# Substitutions in a minibinder against a DUF1573 protein

The target is a DUF1573 domain-containing protein from Crocinitomicaceae.

Target sequence: MRLYFAIIFIALNSALGLGQEAEFHFLEKTTVKLGDFKEGETAKHKFYFVNSGDAPLLIYAADVSCSCTKTKFTSTPIAPGDTSFFEVTFDTNGKYYWQDREILISSNAKKKEKLRIKLYVIPKEEEGH

Starting binder: SEEEFDRQVEAALEEILEEVARDPEAEATRRALERASRATLRRVLRRALRARGGTPRFVPASQ

This is the structural model for those sequences.
């Protein structure tokens, strides 16, 4: 009787508790300096990552502070060990000088991840001189 | 076997490096991989692939 309960208990814990967490491993720093841009240019950057966890990684959303920042990412599950990226684009029109933009990632990973781009926008009128 | 697993890990690492090298917008990632030890990425891949098995894939950011 007690041996059967111990076997069932071990089996239940094995099925329920074995390393089921998705995790981002970014291949570079998540804050990047993109340098100088002339107003009218589009800044683009790809944040490559691997799912370093042992469960499929699901990305629900990437929250940005303005429509000038756009993201692309996969809506399909990313298996453990698979690689993908966030593509971030920034429209420099109507933006001037120092820019610092955060992207908040909503996912099933335990750690909440943030991406950050920093760049400098040279206005068209100053460039003309 | 452990030898086959090691080959799968190295193939996964090489595929990541090739994808990053092919992408003109991934220069910062390429430079980070050249400066940073590939040993860290190899360890990450070993851990993840032991959890699931199979050949890792690159999943494009399609939408």

All structures and binding outcomes here are computed predictions, untested by experiment.

## Trial 1: E19R

Q: Binder E19, in the first helix, rests against target Y48. What does arginine do here?

A: Computed binding goes up, and E19R joins the parent, the best design so far. R19 only grazes Y48, but binder E25 gains packing and a backbone hydrogen bond with target K46, so the benefit may be indirect.

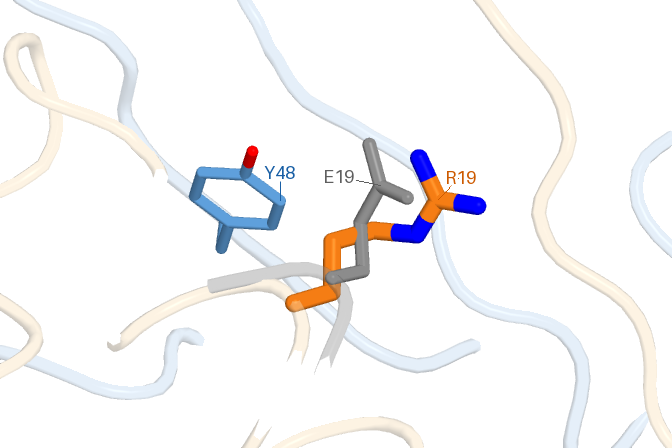
E19R near target Y48, with the old side chain gray, the new one orange and target residues blue. These views use one predicted model apiece and draw its polar contacts as dashes; the text counts only contacts that most of the models share.

## Trial 2: A28Y

Q: Binder loop residue A28 brushes target E28, V32 and H45. How does tyrosine compare?

A: It scores above the parent and is kept. Y28 lies against target V32, K33, L34 and H45 and hydrogen-bonds to the K33 backbone. The ring probably covers surface that alanine cannot reach.

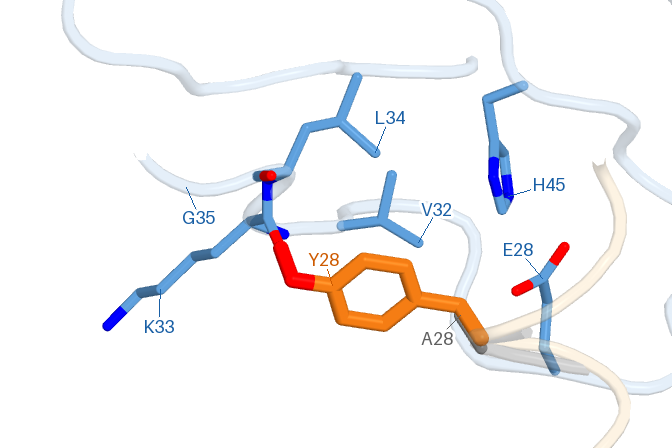
A28Y with target E28, V32, K33, L34 and H45.

## Trial 3: P60T

Q: Just past the binder's strand, P60 lightly touches target T74 and S84. What follows from threonine?

A: Computed binding goes down, so proline stays. T60 hardly meets T74, and backbone hydrogen bonds to target K46 and F73 disappear elsewhere. Proline's rigidity may help position the binder's tail.

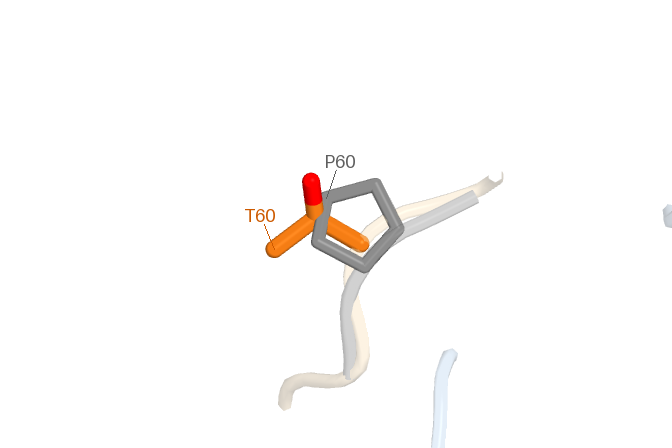
P60T, with no target residue close enough to draw.

## Trial 4: R52K

Q: Binder R52, in the second helix, contacts target A79 and P80, hydrogen-bonds to the P80 backbone and forms a salt bridge with D82. Can lysine stand in?

A: R52K is a poorer predicted binder and is dropped. Only the packing against P80 survives. Charge alone seems insufficient, since arginine's branched tip can serve two partners more readily than lysine's amine.

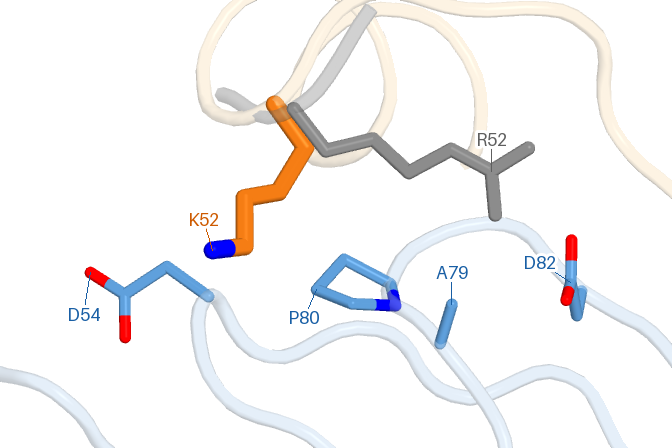
R52K with target D54, A79, P80 and D82.

## Trial 5: S62L

Q: In the binder's tail, S62 pairs its backbone with target F73 and hydrogen-bonds to the S75 backbone. How does leucine fare?

A: It scores below the parent, which keeps serine. L62 retains the F73 bond and touches target T74, but has no hydroxyl to offer S75. That loss may matter, as may binder Y28 letting go of target K33 and L34.

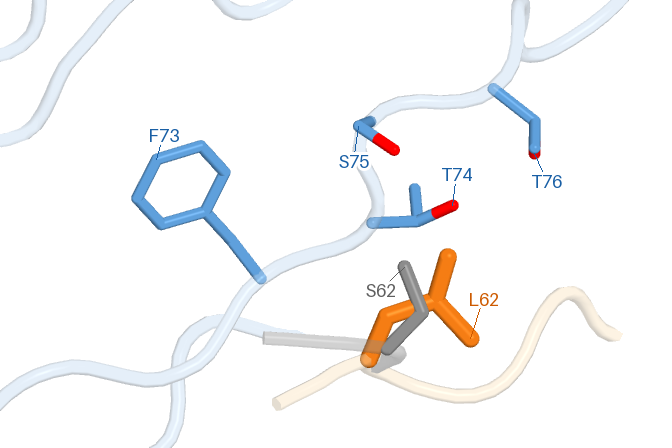
S62L with target F73, T74, S75 and T76.

## Trial 6: E25M

Q: Binder loop residue E25 forms salt bridges with target K44 and K46, pairs with the K46 backbone and sits near the like-charged E87. What happens with methionine?

A: Computed binding is about level, and the parent stands. M25 keeps the backbone bond and lies against target K44, H45, K46 and E87. Added packing and relief from repulsion may offset the lost salt bridges.

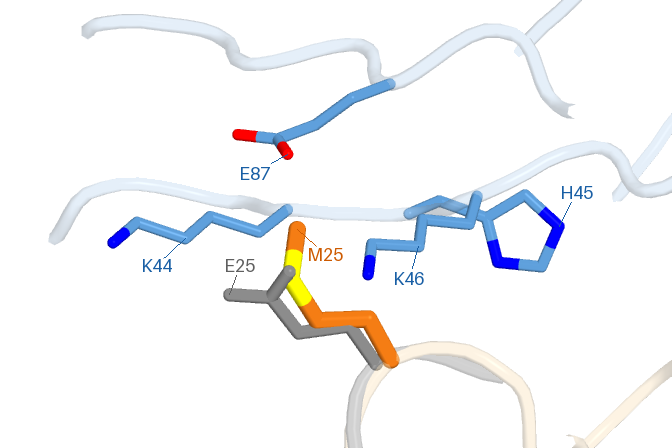
E25M with target K44, H45, K46 and E87.

## Trial 7: A32E, V44I and P56Y

Q: In the binder's second helix, A32 touches target E28, and V44 touches target H25 and S52. Binder loop residue P56 grazes target G81 and D82. What do A32E, V44I and P56Y do together?

A: They give a better predicted binder, and all three are carried forward. E32 has no lasting contact, I44 adds target V50, and Y56 settles against target D82 and T83. Binder Y28 trades target V32 and K33 for E28. The extra packing plausibly helps, but no single substitution can be credited.

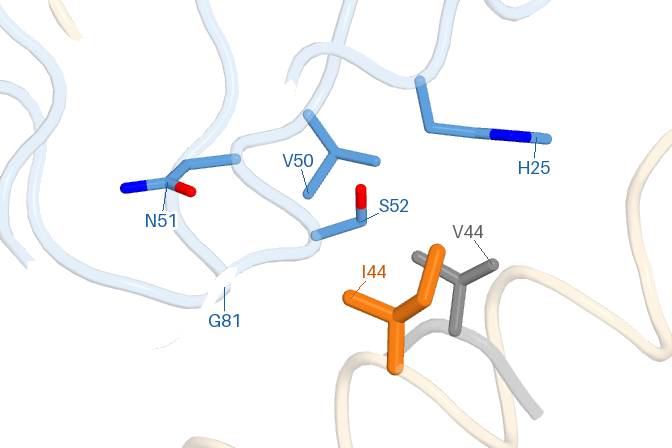
V44I with target H25, V50 and S52.

## Trial 8: E27P

Q: Binder loop residue E27 makes a backbone hydrogen bond to target E28. What is the effect of proline?

A: By the model, this design is less likely to bind, and it is set aside. P27 loses the bond and only skims target H45. Proline lacks a backbone NH and restricts loop shape, either of which could be responsible.

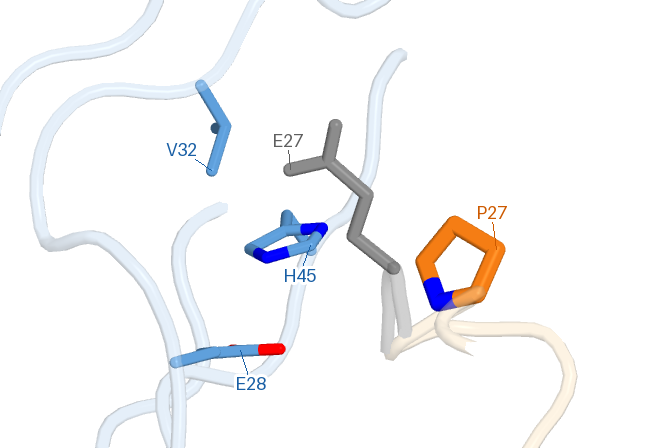
E27P with target E28, V32 and H45.

## Trial 9: F58R

Q: On the binder's strand, F58 sits against target Y48 and T83. How does arginine fare?

A: Computed binding goes down sharply, so phenylalanine stays. R58 finds no stable partner, the binder shifts, and its E25 loses backbone bonds to target H45 and K46. A flexible, charged chain apparently cannot replace the ring's nonpolar packing.

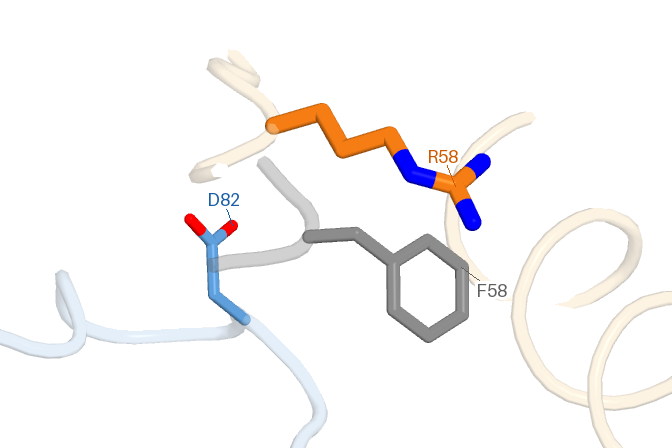
F58R near target D82, with the old binder laid onto the new pose.

## Trial 10: A26D, A48L and R52N

Q: Binder loop residue A26 touches target Y48. In the binder's second helix, A48 touches target P80, while R52 bonds to target P80 and D82. What comes of A26D, A48L and R52N together?

A: The design scores far below the parent and is discarded. The model cannot place it reliably, so there are no contacts to explain the drop or divide the blame.

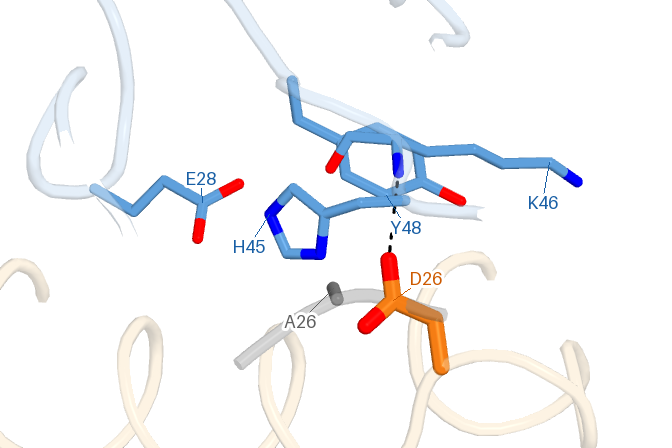
A26D with target E28, H45, K46 and Y48.

## Trial 11: Y56Q

Q: Binder Y56, just before the strand, lies against target D82 and T83. What does glutamine do?

A: Y56Q is a much poorer predicted binder, and tyrosine remains. Q56 holds no consistent contact, the pose moves, and binder E25 and E27 lose their backbone bonds to the target. The broad ring probably helps seat the neighbouring strand.

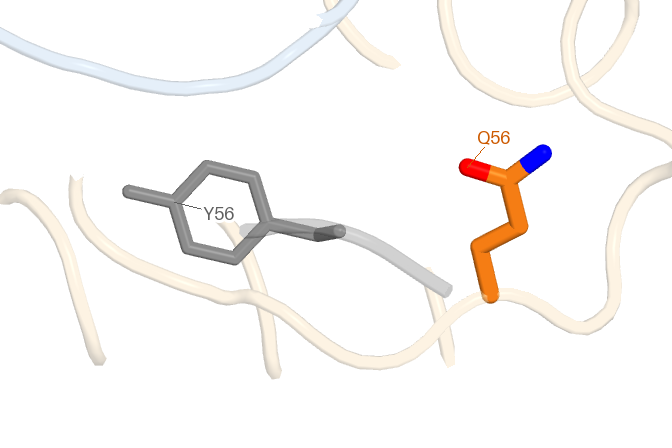
Y56Q, with the old binder laid onto the new pose and no target residue near enough to draw.

## Trial 12: Y28A

Q: Binder Y28 now touches target E28 and makes a backbone hydrogen bond to it. What happens on returning to alanine?

A: The two designs score about the same, and the parent keeps Y28. A28 touches target V32, while binder T29 and E32 pick up target E28. Tyrosine's earlier advantage seems to depend on contacts it gave up in trial 7.

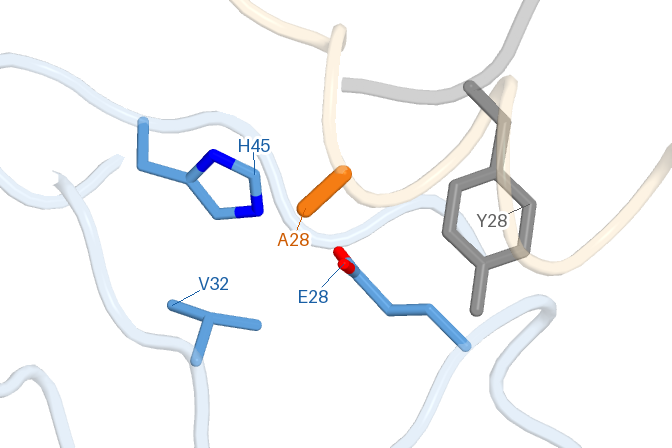
Y28A with target E28, V32 and H45, the old binder laid onto the new pose.

## Trial 13: I16L, Y28A and Y56P

Q: Binder I16, in the first helix, grazes target L27 and T83. Binder Y28 contacts target E28, and Y56 contacts target D82 and T83. How do I16L, Y28A and Y56P fare together?

A: Computed binding falls a long way, and none is kept. L16 sits more firmly against L27 and T83, but A28 only brushes target E28 and H45, and P56 only brushes target G81 and D82. Since Y28A alone changes little and Y56Q is costly, losing Y56 is the likeliest cause, though I16L cannot be excluded.

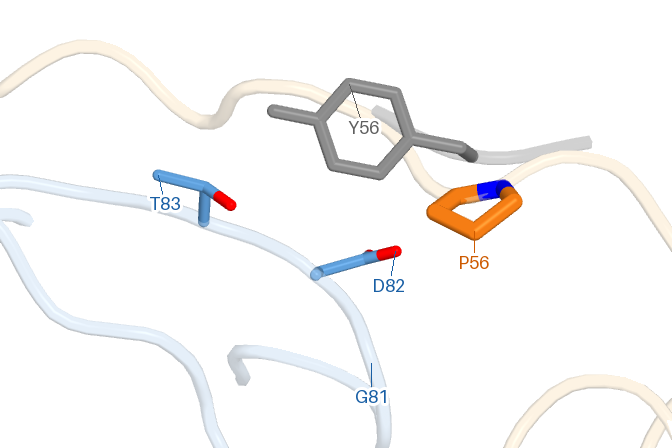
Y56P with target G81, D82 and T83.

## Trial 14: A26L

Q: Binder A26 rests against target Y48. What does leucine do in its place?

A: It scores far below the parent and is rejected. L26 still touches Y48, but binder E25 and E27 lose their backbone bonds to target K46 and E28. The added bulk probably pushes the loop out of position.

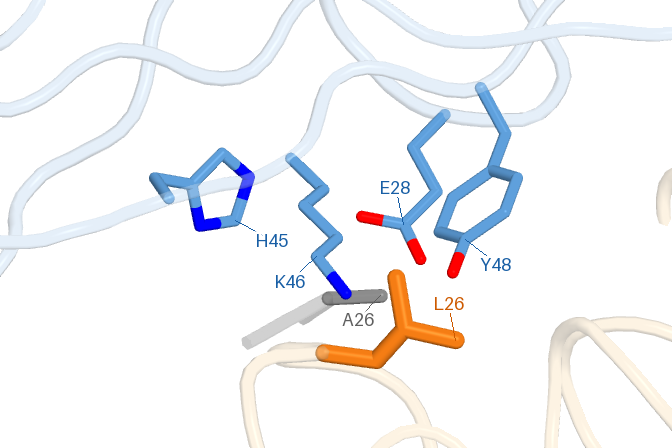
A26L with target E28, H45, K46 and Y48.

## Trial 15: A26K

Q: What if binder A26, against target Y48, becomes lysine instead?

A: The model finds this design far less likely to bind, so alanine stays. K26 keeps Y48, forms a salt bridge with target E28 and hydrogen-bonds to target H45 and the K46 backbone. Yet binder E25 loses its backbone bonds to H45 and K46. The new contacts apparently cannot repay the disturbance to the loop.

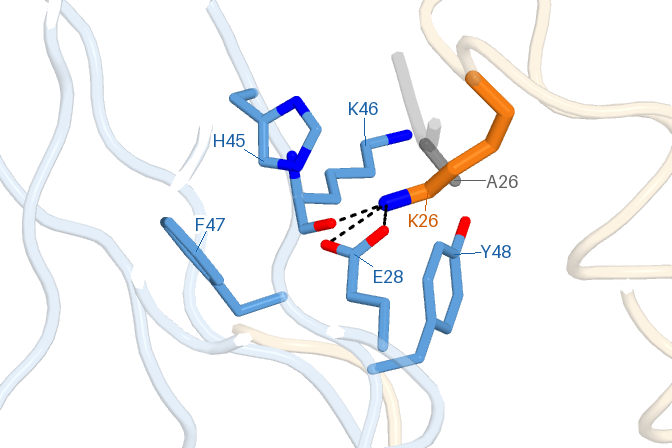
A26K with target E28, H45, K46, F47 and Y48.

## Trial 16: A26D, R52H and Y56H

Q: Binder A26 touches target Y48, R52 bonds to target P80 and D82, and Y56 lies against target D82 and T83. What results from A26D, R52H and Y56H?

A: This is a much poorer predicted binder, and the parent stands. D26 has no lasting contact, and binder E25 again loses its backbone bonds. H52 touches target A79 and P80 without arginine's polar bonds, while H56 keeps tyrosine's contacts and adds a hydrogen bond to T83. Earlier trials cast suspicion on positions 26 and 52, but their effects are not separated here.

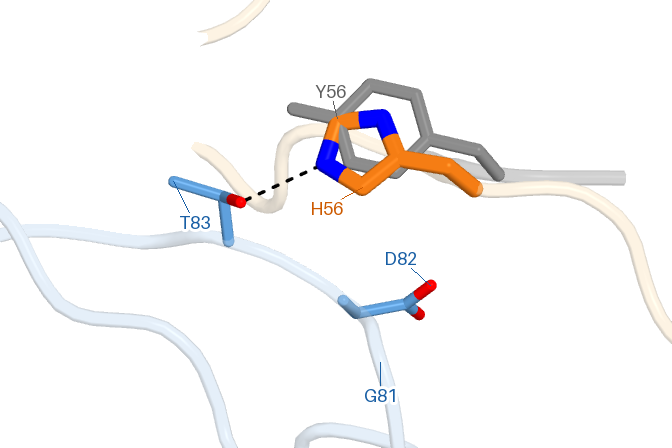
Y56H with target G81, D82 and T83.

## The design with E19R, A28Y, A32E, V44I and P56Y

The best design comes from trial 7, and its computed binding is far above that of the start.

Final sequence: SEEEFDRQVEAALEEILERVARDPEAEYTRRELERASRATLRRILRRALRARGGTYRFVPASQ

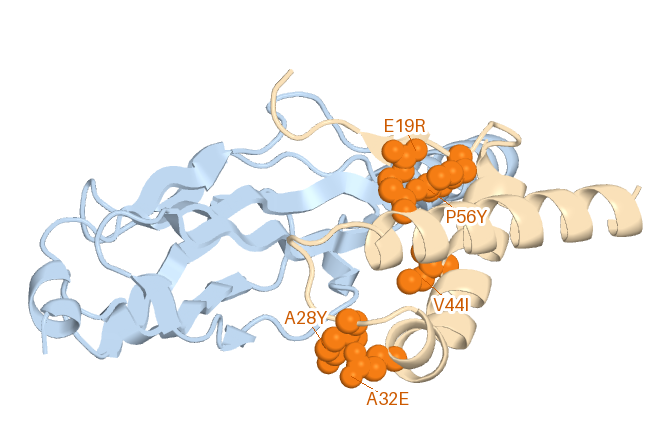
The whole final complex, with the target pale blue, the binder pale orange and side chains that differ from the start as orange spheres.

## What this target wants

The predictions favor backbone hydrogen bonds in two places: binder R57 and V59 along target D82 to S84, and the binder loop at positions 25 to 28 against target H45, K46 and E28. Around the first, they favor aromatic rings at binder positions 56 and 58 and proline at 60. In the loop, they favor a small alanine at 26, while 25 tolerates methionine and, in the final design, 28 tolerates alanine.

On the binder's helices, arginine is preferred at 52, where it links target P80 and D82, and at 19, for less evident reasons. Isoleucine at 44 fits against target H25, V50 and S52, though it is never tested alone.

The predictions argue against larger residues at binder position 26, proline at 27, lysine at 52, loss of either ring at 56 or 58, and leucine in place of S62.